Design review of a minibinder against a Thermoproteota transposase IS30-like HTH domain-containing protein

Target sequence, which may be a single domain of the protein: MPSVEECLEIVEKLYSQGIPVKEIAKHCGNSMSTVYKALDRLEAMGRIRRRKGRYRRHRRLSDEELAQIRELYLSGASVYEIAKRLDRPESTIYYALKRLGLK

Starting binder, 82 residues: MTPLQKAQDDLIDELFGAIDLAKEGLLSSAEARRKLDGYENRAERLYNNTEFTEDDYGAMEEIHRLINRFERVIERMEAAEQ

Predicted complex (target, then binder):
Amino acid sequence: MPSVEECLEIVEKLYSQGIPVKEIAKHCGNSMSTVYKALDRLEAMGRIRRRKGRYRRHRRLSDEELAQIRELYLSGASVYEIAKRLDRPESTIYYALKRLGLK
Amino acid sequence: MTPLQKAQDDLIDELFGAIDLAKEGLLSSAEARRKLDGYENRAERLYNNTEFTEDDYGAMEEIHRLINRFERVIERMEAAEQ
């Protein structure tokens, strides 16, 4: 398995040519994680610019959502019910309840 | 929303939660490592889809940024345990 360091030059070359990350990974031990770590380093060095759509969907729980989770849980709603109401994964609700001291 | 987009959004959502738990001392380093391994596997399985739009690549980029952040938090936890 090549290291991130060993992949920097090939990732820079192929990414600059517009090659999809999935295809680039074949040159880095079939590891998408290695390619993205290389891209992060190359971007930090100023050697590439990220070329495609940005993630725009906000996923971090707001303070309002945290308050709603607390209220629903204390009123007897299950993790499943809260997850459905907020359109969030059950694990996200569980993690929030742990942070709130209720799990 | 496509099934791929839903899976991407869920993974991002769960990564934010896991990072917060780790930073707040609510996960052991061993638990955090197990979660990280699971998240990495989920991310790799998403590439079994044969066609990605530009937005799908953007979502994968965010997933991997969060995976890297989670790993840095775990490394700090492990270093503090030495």
């Amino acid at each position: 398995m090549p290291s991130v360091e060993e992949c920097l030059e090939i990732v820079e070359k192929l990414y600059s040519q517009g090659i999809p990350v999935k295809e680039i990974a074949k040159h880095c031990g079939n590891s998408m994680s290695t390619v993205y770590k290389a891209l992060d380093r190359l971007e930090a060095m100023g050697r590439i610019r990220r070329r495609k759509g940005r993630y725009r969907r906000h996923r971090r729980l707001s303070d309002e959502e945290l308050a709603q989770i607390r209220e629903l849980y204390l009123s007897g709603a299950s993790v499943y019910e809260i997850a459905k109401r907020l359109d969030r994964p059950e694990s996200t609700i569980y993690y929030a309840l742990k942070r709130l001291g209720l799990k | 929303m496509t099934p791929l987009q839903k899976a991407q959004d869920d993974l991002i959502d769960e990564l934010f939660g896991a990072i917060d738990l780790a930073k707040e001392g609510l996960l052991s380093s061993a638990e955090a490592r197990r979660k990280l391994d699971g998240y990495e596997n989920r991310a790799e399985r998403l590439y079994n889809n044969t066609e990605f739009t530009e937005d799908d690549y953007g979502a994968m980029e965010e997933i991997h940024r969060l995976i890297n952040r989670f790993e840095r938090v775990i490394e700090r936890m492990e270093a503090a345990e030495q």

The site combines two helical patches of the target with a basic loop. In the starting model, binder helix 1 runs past target Y55, R57, R59 and R60 in that loop and along the stretch from R88 to R99, which includes Y95. Binder helices 2 and 3 meet the other patch, around target K22, M32 and Y36.

All structures and binding outcomes here are computational estimates, and none has been measured. Each step makes one replacement in the binder and is compared with the reference, meaning the best design up to that point.

Step 1. When G58A is introduced into the starting design, predicted binding is essentially unchanged. Binder G58, in helix 3, only grazes target G53 and Y55, and the alanine methyl settles against G53. Helix 1 meanwhile gains contacts with target R57 and gives up others with R59. The exchange brings no clear benefit, and the starting design remains the reference.

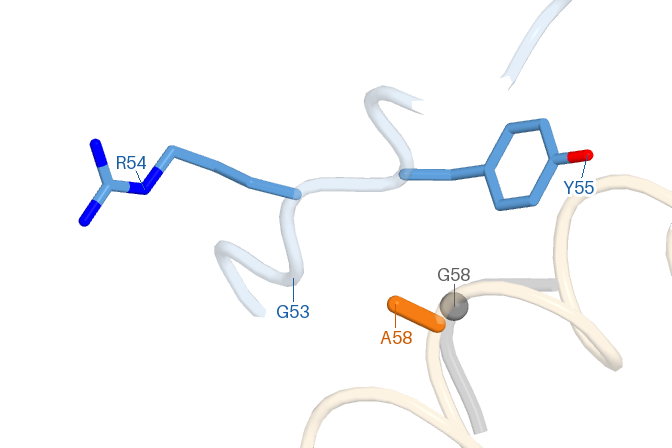
G58A beside target G53, R54 and Y55, with the old side chain in gray, the new one in orange and target residues in blue. Here and below, any dashes link polar atoms that lie close in one sampled model; the description keeps to bonds found in a majority of the models.

Step 2. My read on Y47E is that it probably makes no real difference to predicted affinity. The helix 2 tyrosine lies against target M32 and hydrogen-bonds to Y36, and glutamate manages both, although the backbone hydrogen bond to target K22 disappears. This suggests that the aromatic ring is dispensable here. The replacement is not kept.

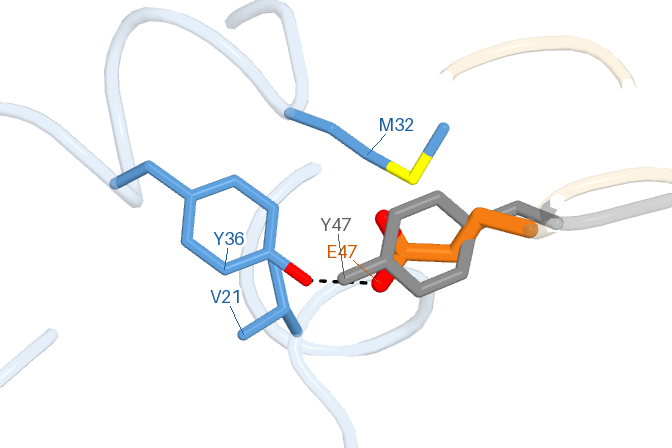
Y47E with target V21, M32 and Y36.

Step 3. For L26D, computed binding deteriorates sharply relative to the reference. Binder L26 sits in the loop after helix 1 and rests against target R99. Aspartate might seem a natural partner for arginine, but the variant cannot be placed on the target with confidence, so there are no new contacts to explain the loss. Leucine stays.

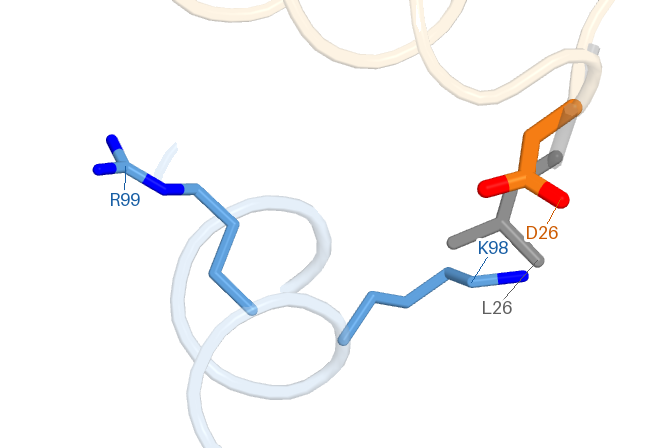
L26D with target K98 and R99.

Step 4. Relative to the reference, L26W makes the predicted interaction much weaker. Tryptophan lies against target K98 instead of R99, while binder D20 loses its packing against R99 and binder L21 its contact with K98. Since a small acid and a large aromatic both fare badly, this loop position probably needs something close to leucine in both size and character. L26 is retained.

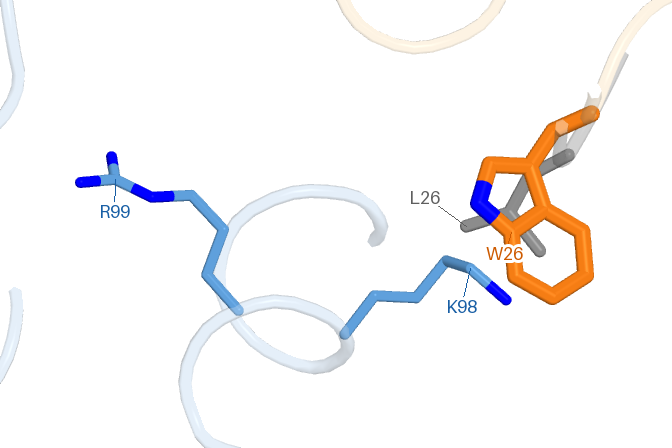
L26W with target K98 and R99.

Step 5. When A18L is introduced into the reference, predicted binding improves. Alanine in helix 1 scarcely reaches target Y95, whereas leucine is long enough to pack against it. Covering a tyrosine with a nonpolar side chain is a plausible source of the gain. It appears to outweigh the loss of a salt bridge from binder K6 to target D87 and of hydrogen bonds from binder E14 and K35 to target S91 and Y95. The A18L design becomes the reference.

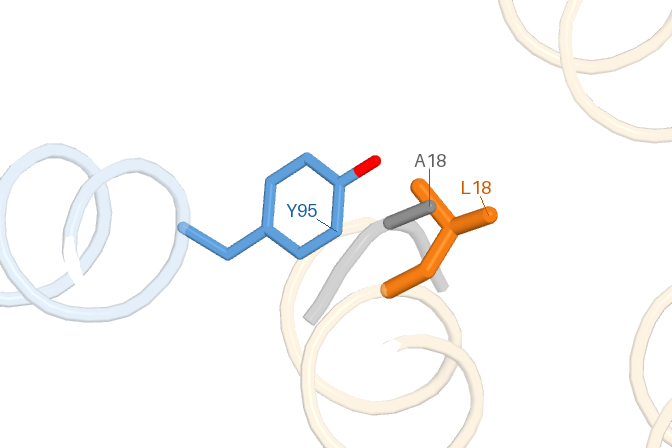
A18L with target Y95.

Step 6. I read L21A as probably making no real difference to modelled affinity. Binder L21, late in helix 1, touches target Y95, K98 and R99, and alanine keeps only Y95. Binder L26 picks up K98 through packing and a backbone hydrogen bond, which may compensate for the shorter side chain. The reference keeps L21.

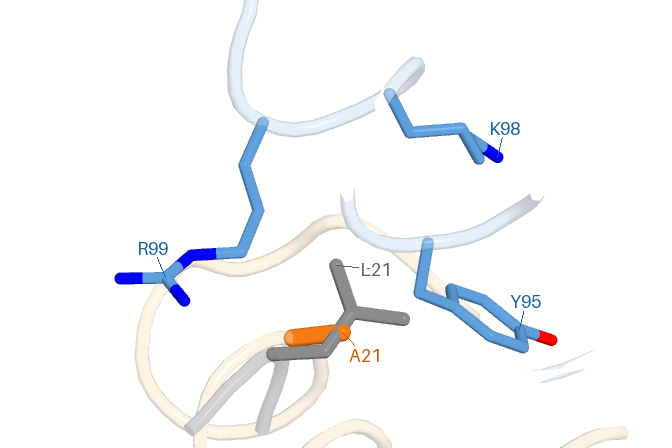
L21A with target Y95, K98 and R99.

Step 7. With Q5E, predicted binding stays about level with the reference. Both glutamine and glutamate lie against target R57 from the start of helix 1, and the added charge forms no salt bridge. Placing an acid beside an arginine does not guarantee that the two will pair. Q5 stays.

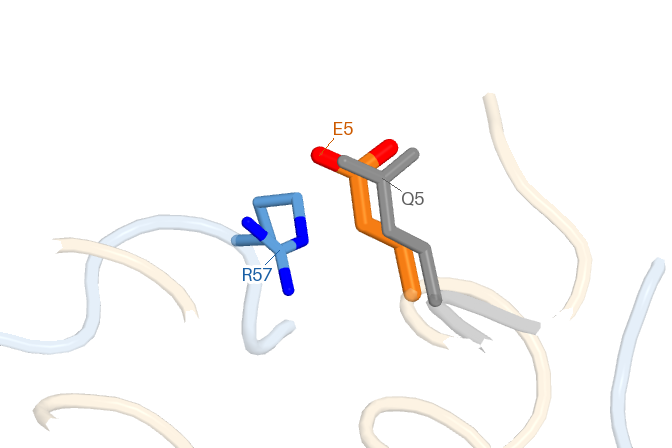
Q5E with target R57.

Step 8. Relative to the reference, L21R makes the computed interaction far weaker. Arginine keeps the contact with target Y95 but loses K98 and R99, and the binder shifts on the target. Binder D10 comes away from target P89, and binder D13 from target T92. Because alanine is tolerated here, the missing leucine contacts are an unlikely cause, and a long, positive side chain beside two basic target residues is the likelier one. The replacement is dropped.

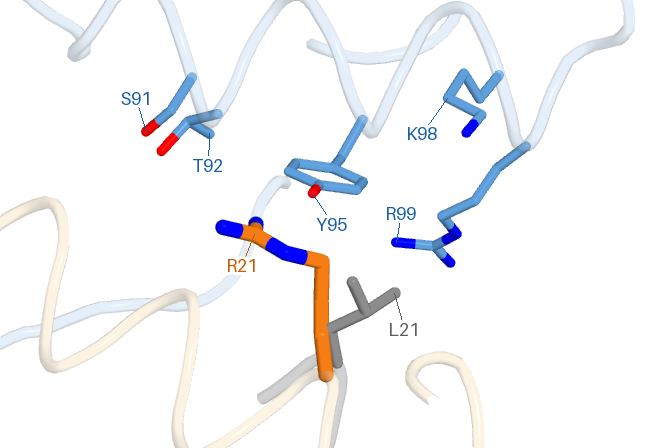
L21R with target S91, T92, Y95, K98 and R99.

Step 9. When F16E is introduced, predicted binding is left much as it was. The helix 1 phenylalanine lies against target H58 and R60, and glutamate exchanges that packing for a hydrogen bond to H58. Binder Y47 also regains its backbone hydrogen bond to target K22. Polar contacts seem able to stand in for the ring, but offer no advantage, so F16 stays.

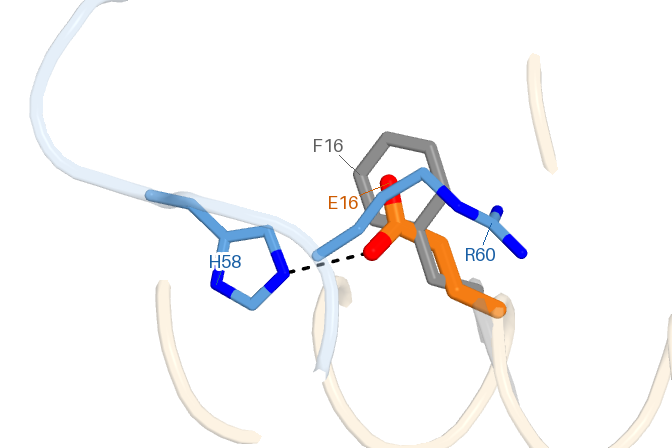
F16E with target H58 and R60.

Step 10. My read on E61H is probably no real change in predicted affinity. Binder E61, in helix 3, rests against target Y36 and R50 and forms a salt bridge with the arginine. Histidine preserves both packing contacts and hydrogen-bonds to R50, so the negative charge appears inessential. The reference is unchanged.

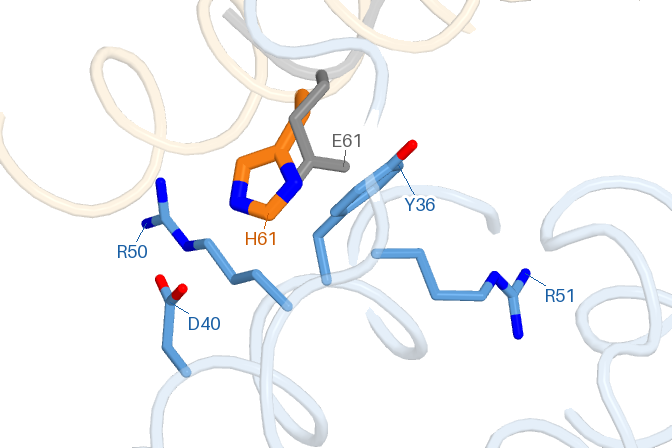
E61H with target Y36, D40, R50 and R51.

Step 11. For E24D, computed binding holds at about the level of the reference. At the end of helix 1, the shorter aspartate gives up glutamate's packing against target R99 but keeps the salt bridge. The charge pairing may matter more than side-chain length, though no uncharged residue is tried here. E24 stays.

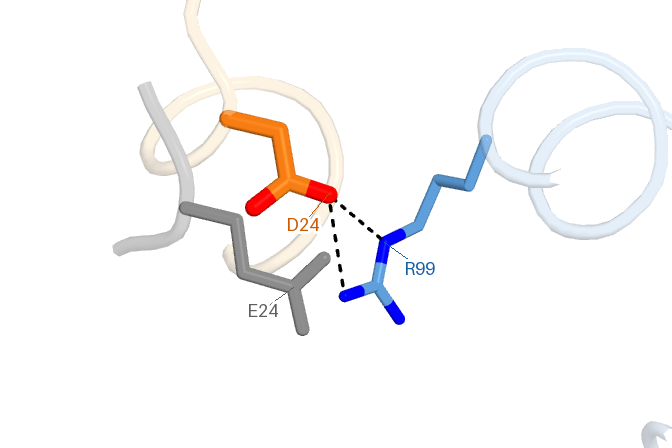
E24D with target R99.

Step 12. Relative to the reference, D9E makes the predicted interaction stronger. Aspartate in helix 1 hydrogen-bonds to target Y55 and pairs with R57, whereas glutamate, one methylene longer, pairs with R56. Helix 3 contacts change as well: binder E54 forms a salt bridge with target R51, binder D55 meets target R54, and binder E61 moves from target Y36 to Y15. Some packing against target M32 and Y55 is lost. The gain may come from this wider rearrangement as much as from the new local pairing. The reference is now D9E/A18L.

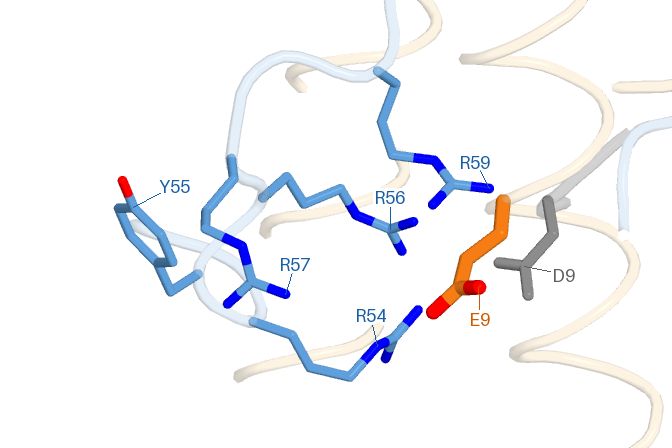
D9E with target R54, Y55, R56, R57 and R59.

Step 13. When G58A is introduced into this reference, predicted binding weakens. Glycine now sits at the edge of contact with target R51, K52 and G53, while alanine lies against Y55. The contacts of binder E54 and D55 with target R51 and R54 are lost. The same replacement is neutral in step 1, so the methyl probably conflicts with the loop arrangement that accompanies E9. Glycine is retained.

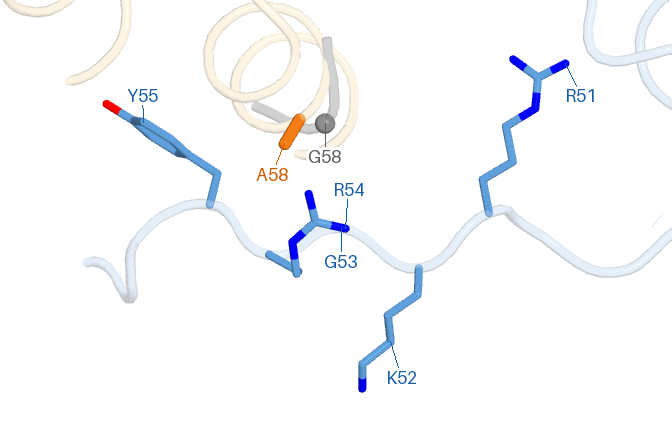
G58A with the target loop from R51 to Y55.

Step 14. I read F16Y as a probable loss in modelled affinity. In this reference, binder F16 lies against target R59 and R60. Tyrosine contacts H58 and R60 instead, and binder E54 and E61 lose their links to target R51 and Y15. Glutamate is tolerated here in step 9, albeit in an earlier reference, so polarity alone is a poor explanation and the distant losses may matter more. F16 stays.

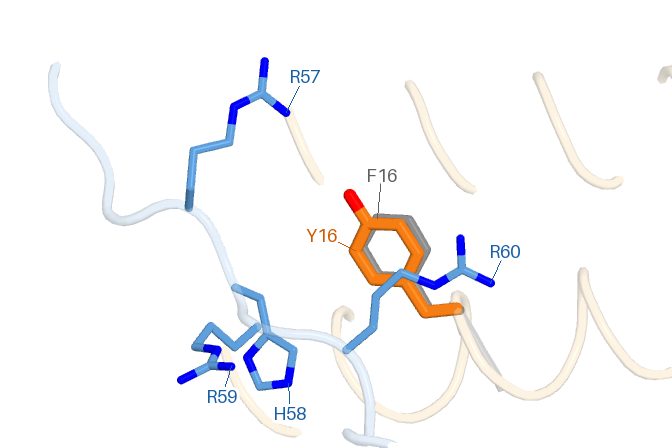
F16Y with target R57, H58, R59 and R60.

Step 15. With D13S, predicted binding deteriorates relative to the reference. Binder D13, in the middle of helix 1, forms a salt bridge with target R88, hydrogen-bonds to T92 and touches P89. Serine still reaches all three but offers R88 only a neutral hydrogen bond. The charge probably matters, although the salt bridges from binder E9 and E54 to target R56 and R51 also vanish and may share the blame. Aspartate is kept.

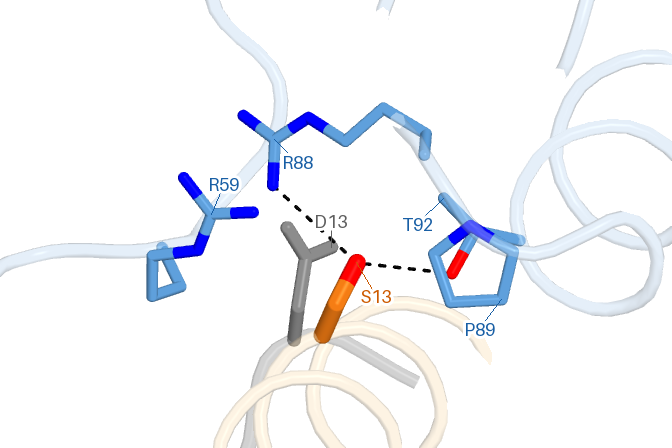
D13S with target R59, R88, P89 and T92.

Step 16. Relative to the reference, Y57E makes the computed interaction stronger. The helix 3 tyrosine simply leans on target P20. Glutamate lies against target V21 and hydrogen-bonds to the K22 backbone and to Y36. A carboxylate plausibly suits this spot because backbone NH groups at the start of a helix lack partners within it. The binder also repositions, bringing its A43 against target M32 and moving its E9 from target R56 to H58, so the benefit may not be wholly local. The reference becomes D9E/A18L/Y57E.

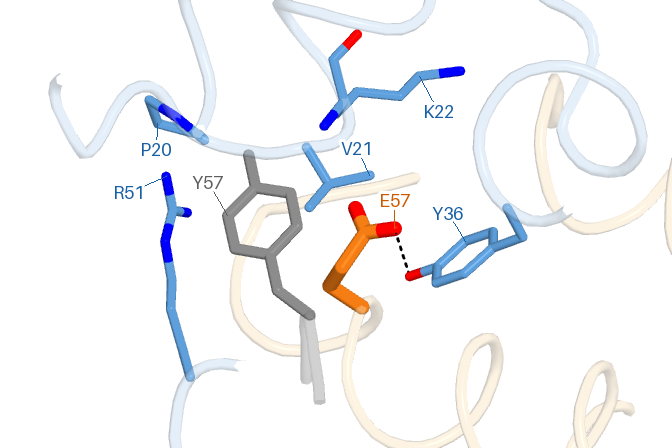
Y57E with target P20, V21, K22, Y36 and R51.

Step 17. When G17F is introduced into the reference, predicted binding is greatly weakened. Glycine in helix 1 makes only glancing contact with target Y95 and R99, while phenylalanine reaches target L61, T92, Y95, A96 and R99. However, binder D13 loses its packing against target P89, and binder D20 and E24 lose theirs against R99. The ring probably acts as a wedge where the helix needs to lie close, despite the contacts it adds. Glycine stays.

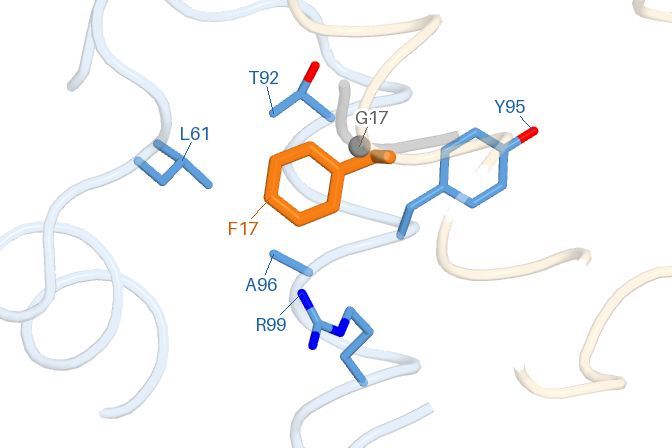
G17F with target L61, T92, Y95, A96 and R99.

Step 18. My read on A59F is probably no real difference in predicted affinity. Alanine in helix 3 already touches target Y55, and phenylalanine finds no further partner. Helix 1 loses contacts with target H58 as binder E9 turns to target R57 and R59. The loop seems to accommodate the extra bulk without rewarding it, and A59 is retained.

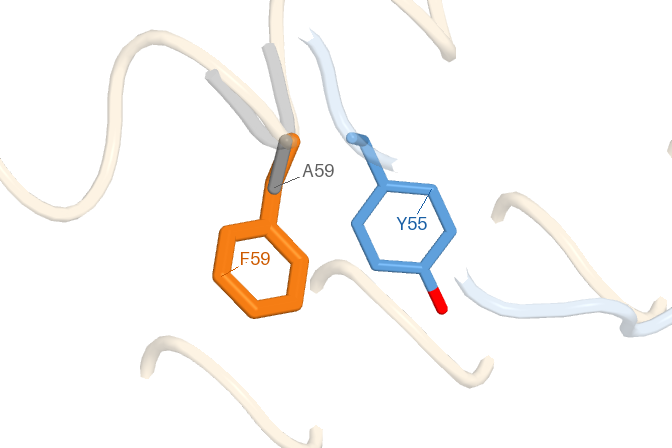
A59F with target Y55.

Step 19. For A43Y, computed binding falls far below that of the reference. Alanine in helix 2 sits against target M32, whereas tyrosine contacts Y36. Its binder neighbour E44 loses hydrogen bonds to target S31 and the M32 backbone, and new salt bridges from binder D55 and E57 to target R54 and R51 do not make up the difference. The large side chain probably prevents helix 2 from seating closely. The replacement is dropped.

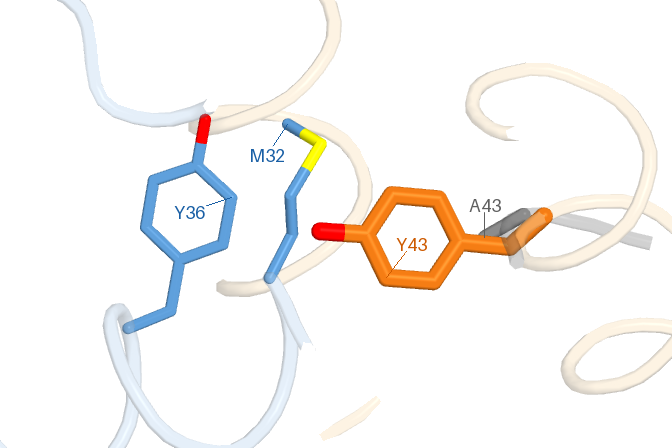
A43Y with target M32 and Y36.

The best design overall is D9E/A18L/Y57E. Its predicted binding is far better than that of the starting design, and its interface is modelled with confidence.

Final sequence: MTPLQKAQEDLIDELFGLIDLAKEGLLSSAEARRKLDGYENRAERLYNNTEFTEDDEGAMEEIHRLINRFERVIERMEAAEQ

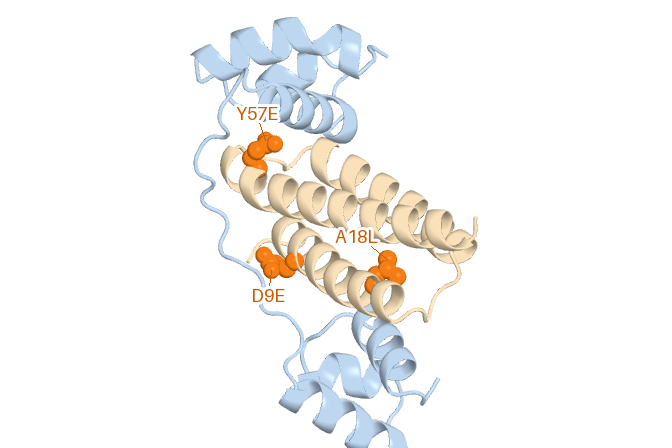
The whole final complex, with the target in pale blue, the binder in pale orange and the side chains of D9E/A18L/Y57E as orange spheres.

The predictions favor a binder whose helix 1 presents acids to the target's basic surface and nonpolar side chains to target Y95. Binder D13 pairs with target R88 and hydrogen-bonds to T92, binder D20 pairs with target R60 and R99, and either acid serves at binder position 24. Glutamate is preferred to aspartate at position 9, though its partners in the target loop vary between models and are Y55 and H58 in the final one. Leucine is favored at binder position 18, against target Y95, and at position 26, against target R99.

At the other patch, the predictions favor glutamate at binder position 57, where it hydrogen-bonds to the target K22 backbone and Y36. They also favor a small residue at position 43, which joins binder Y47, M60 and I63 around target M32 and appears to let binder E44 reach target S31. Binder positions 5, 47, 59 and 61 each tolerate the one alternative tried, without gain.

The models argue most strongly against bulky aromatics at binder positions 17 and 43, arginine at 21, and aspartate or tryptophan at 26. In the D9E/A18L background they also disfavor serine at 13, tyrosine at 16 and alanine at 58. That alanine is harmless in the starting design, so a neutral result deserves another look whenever the reference changes.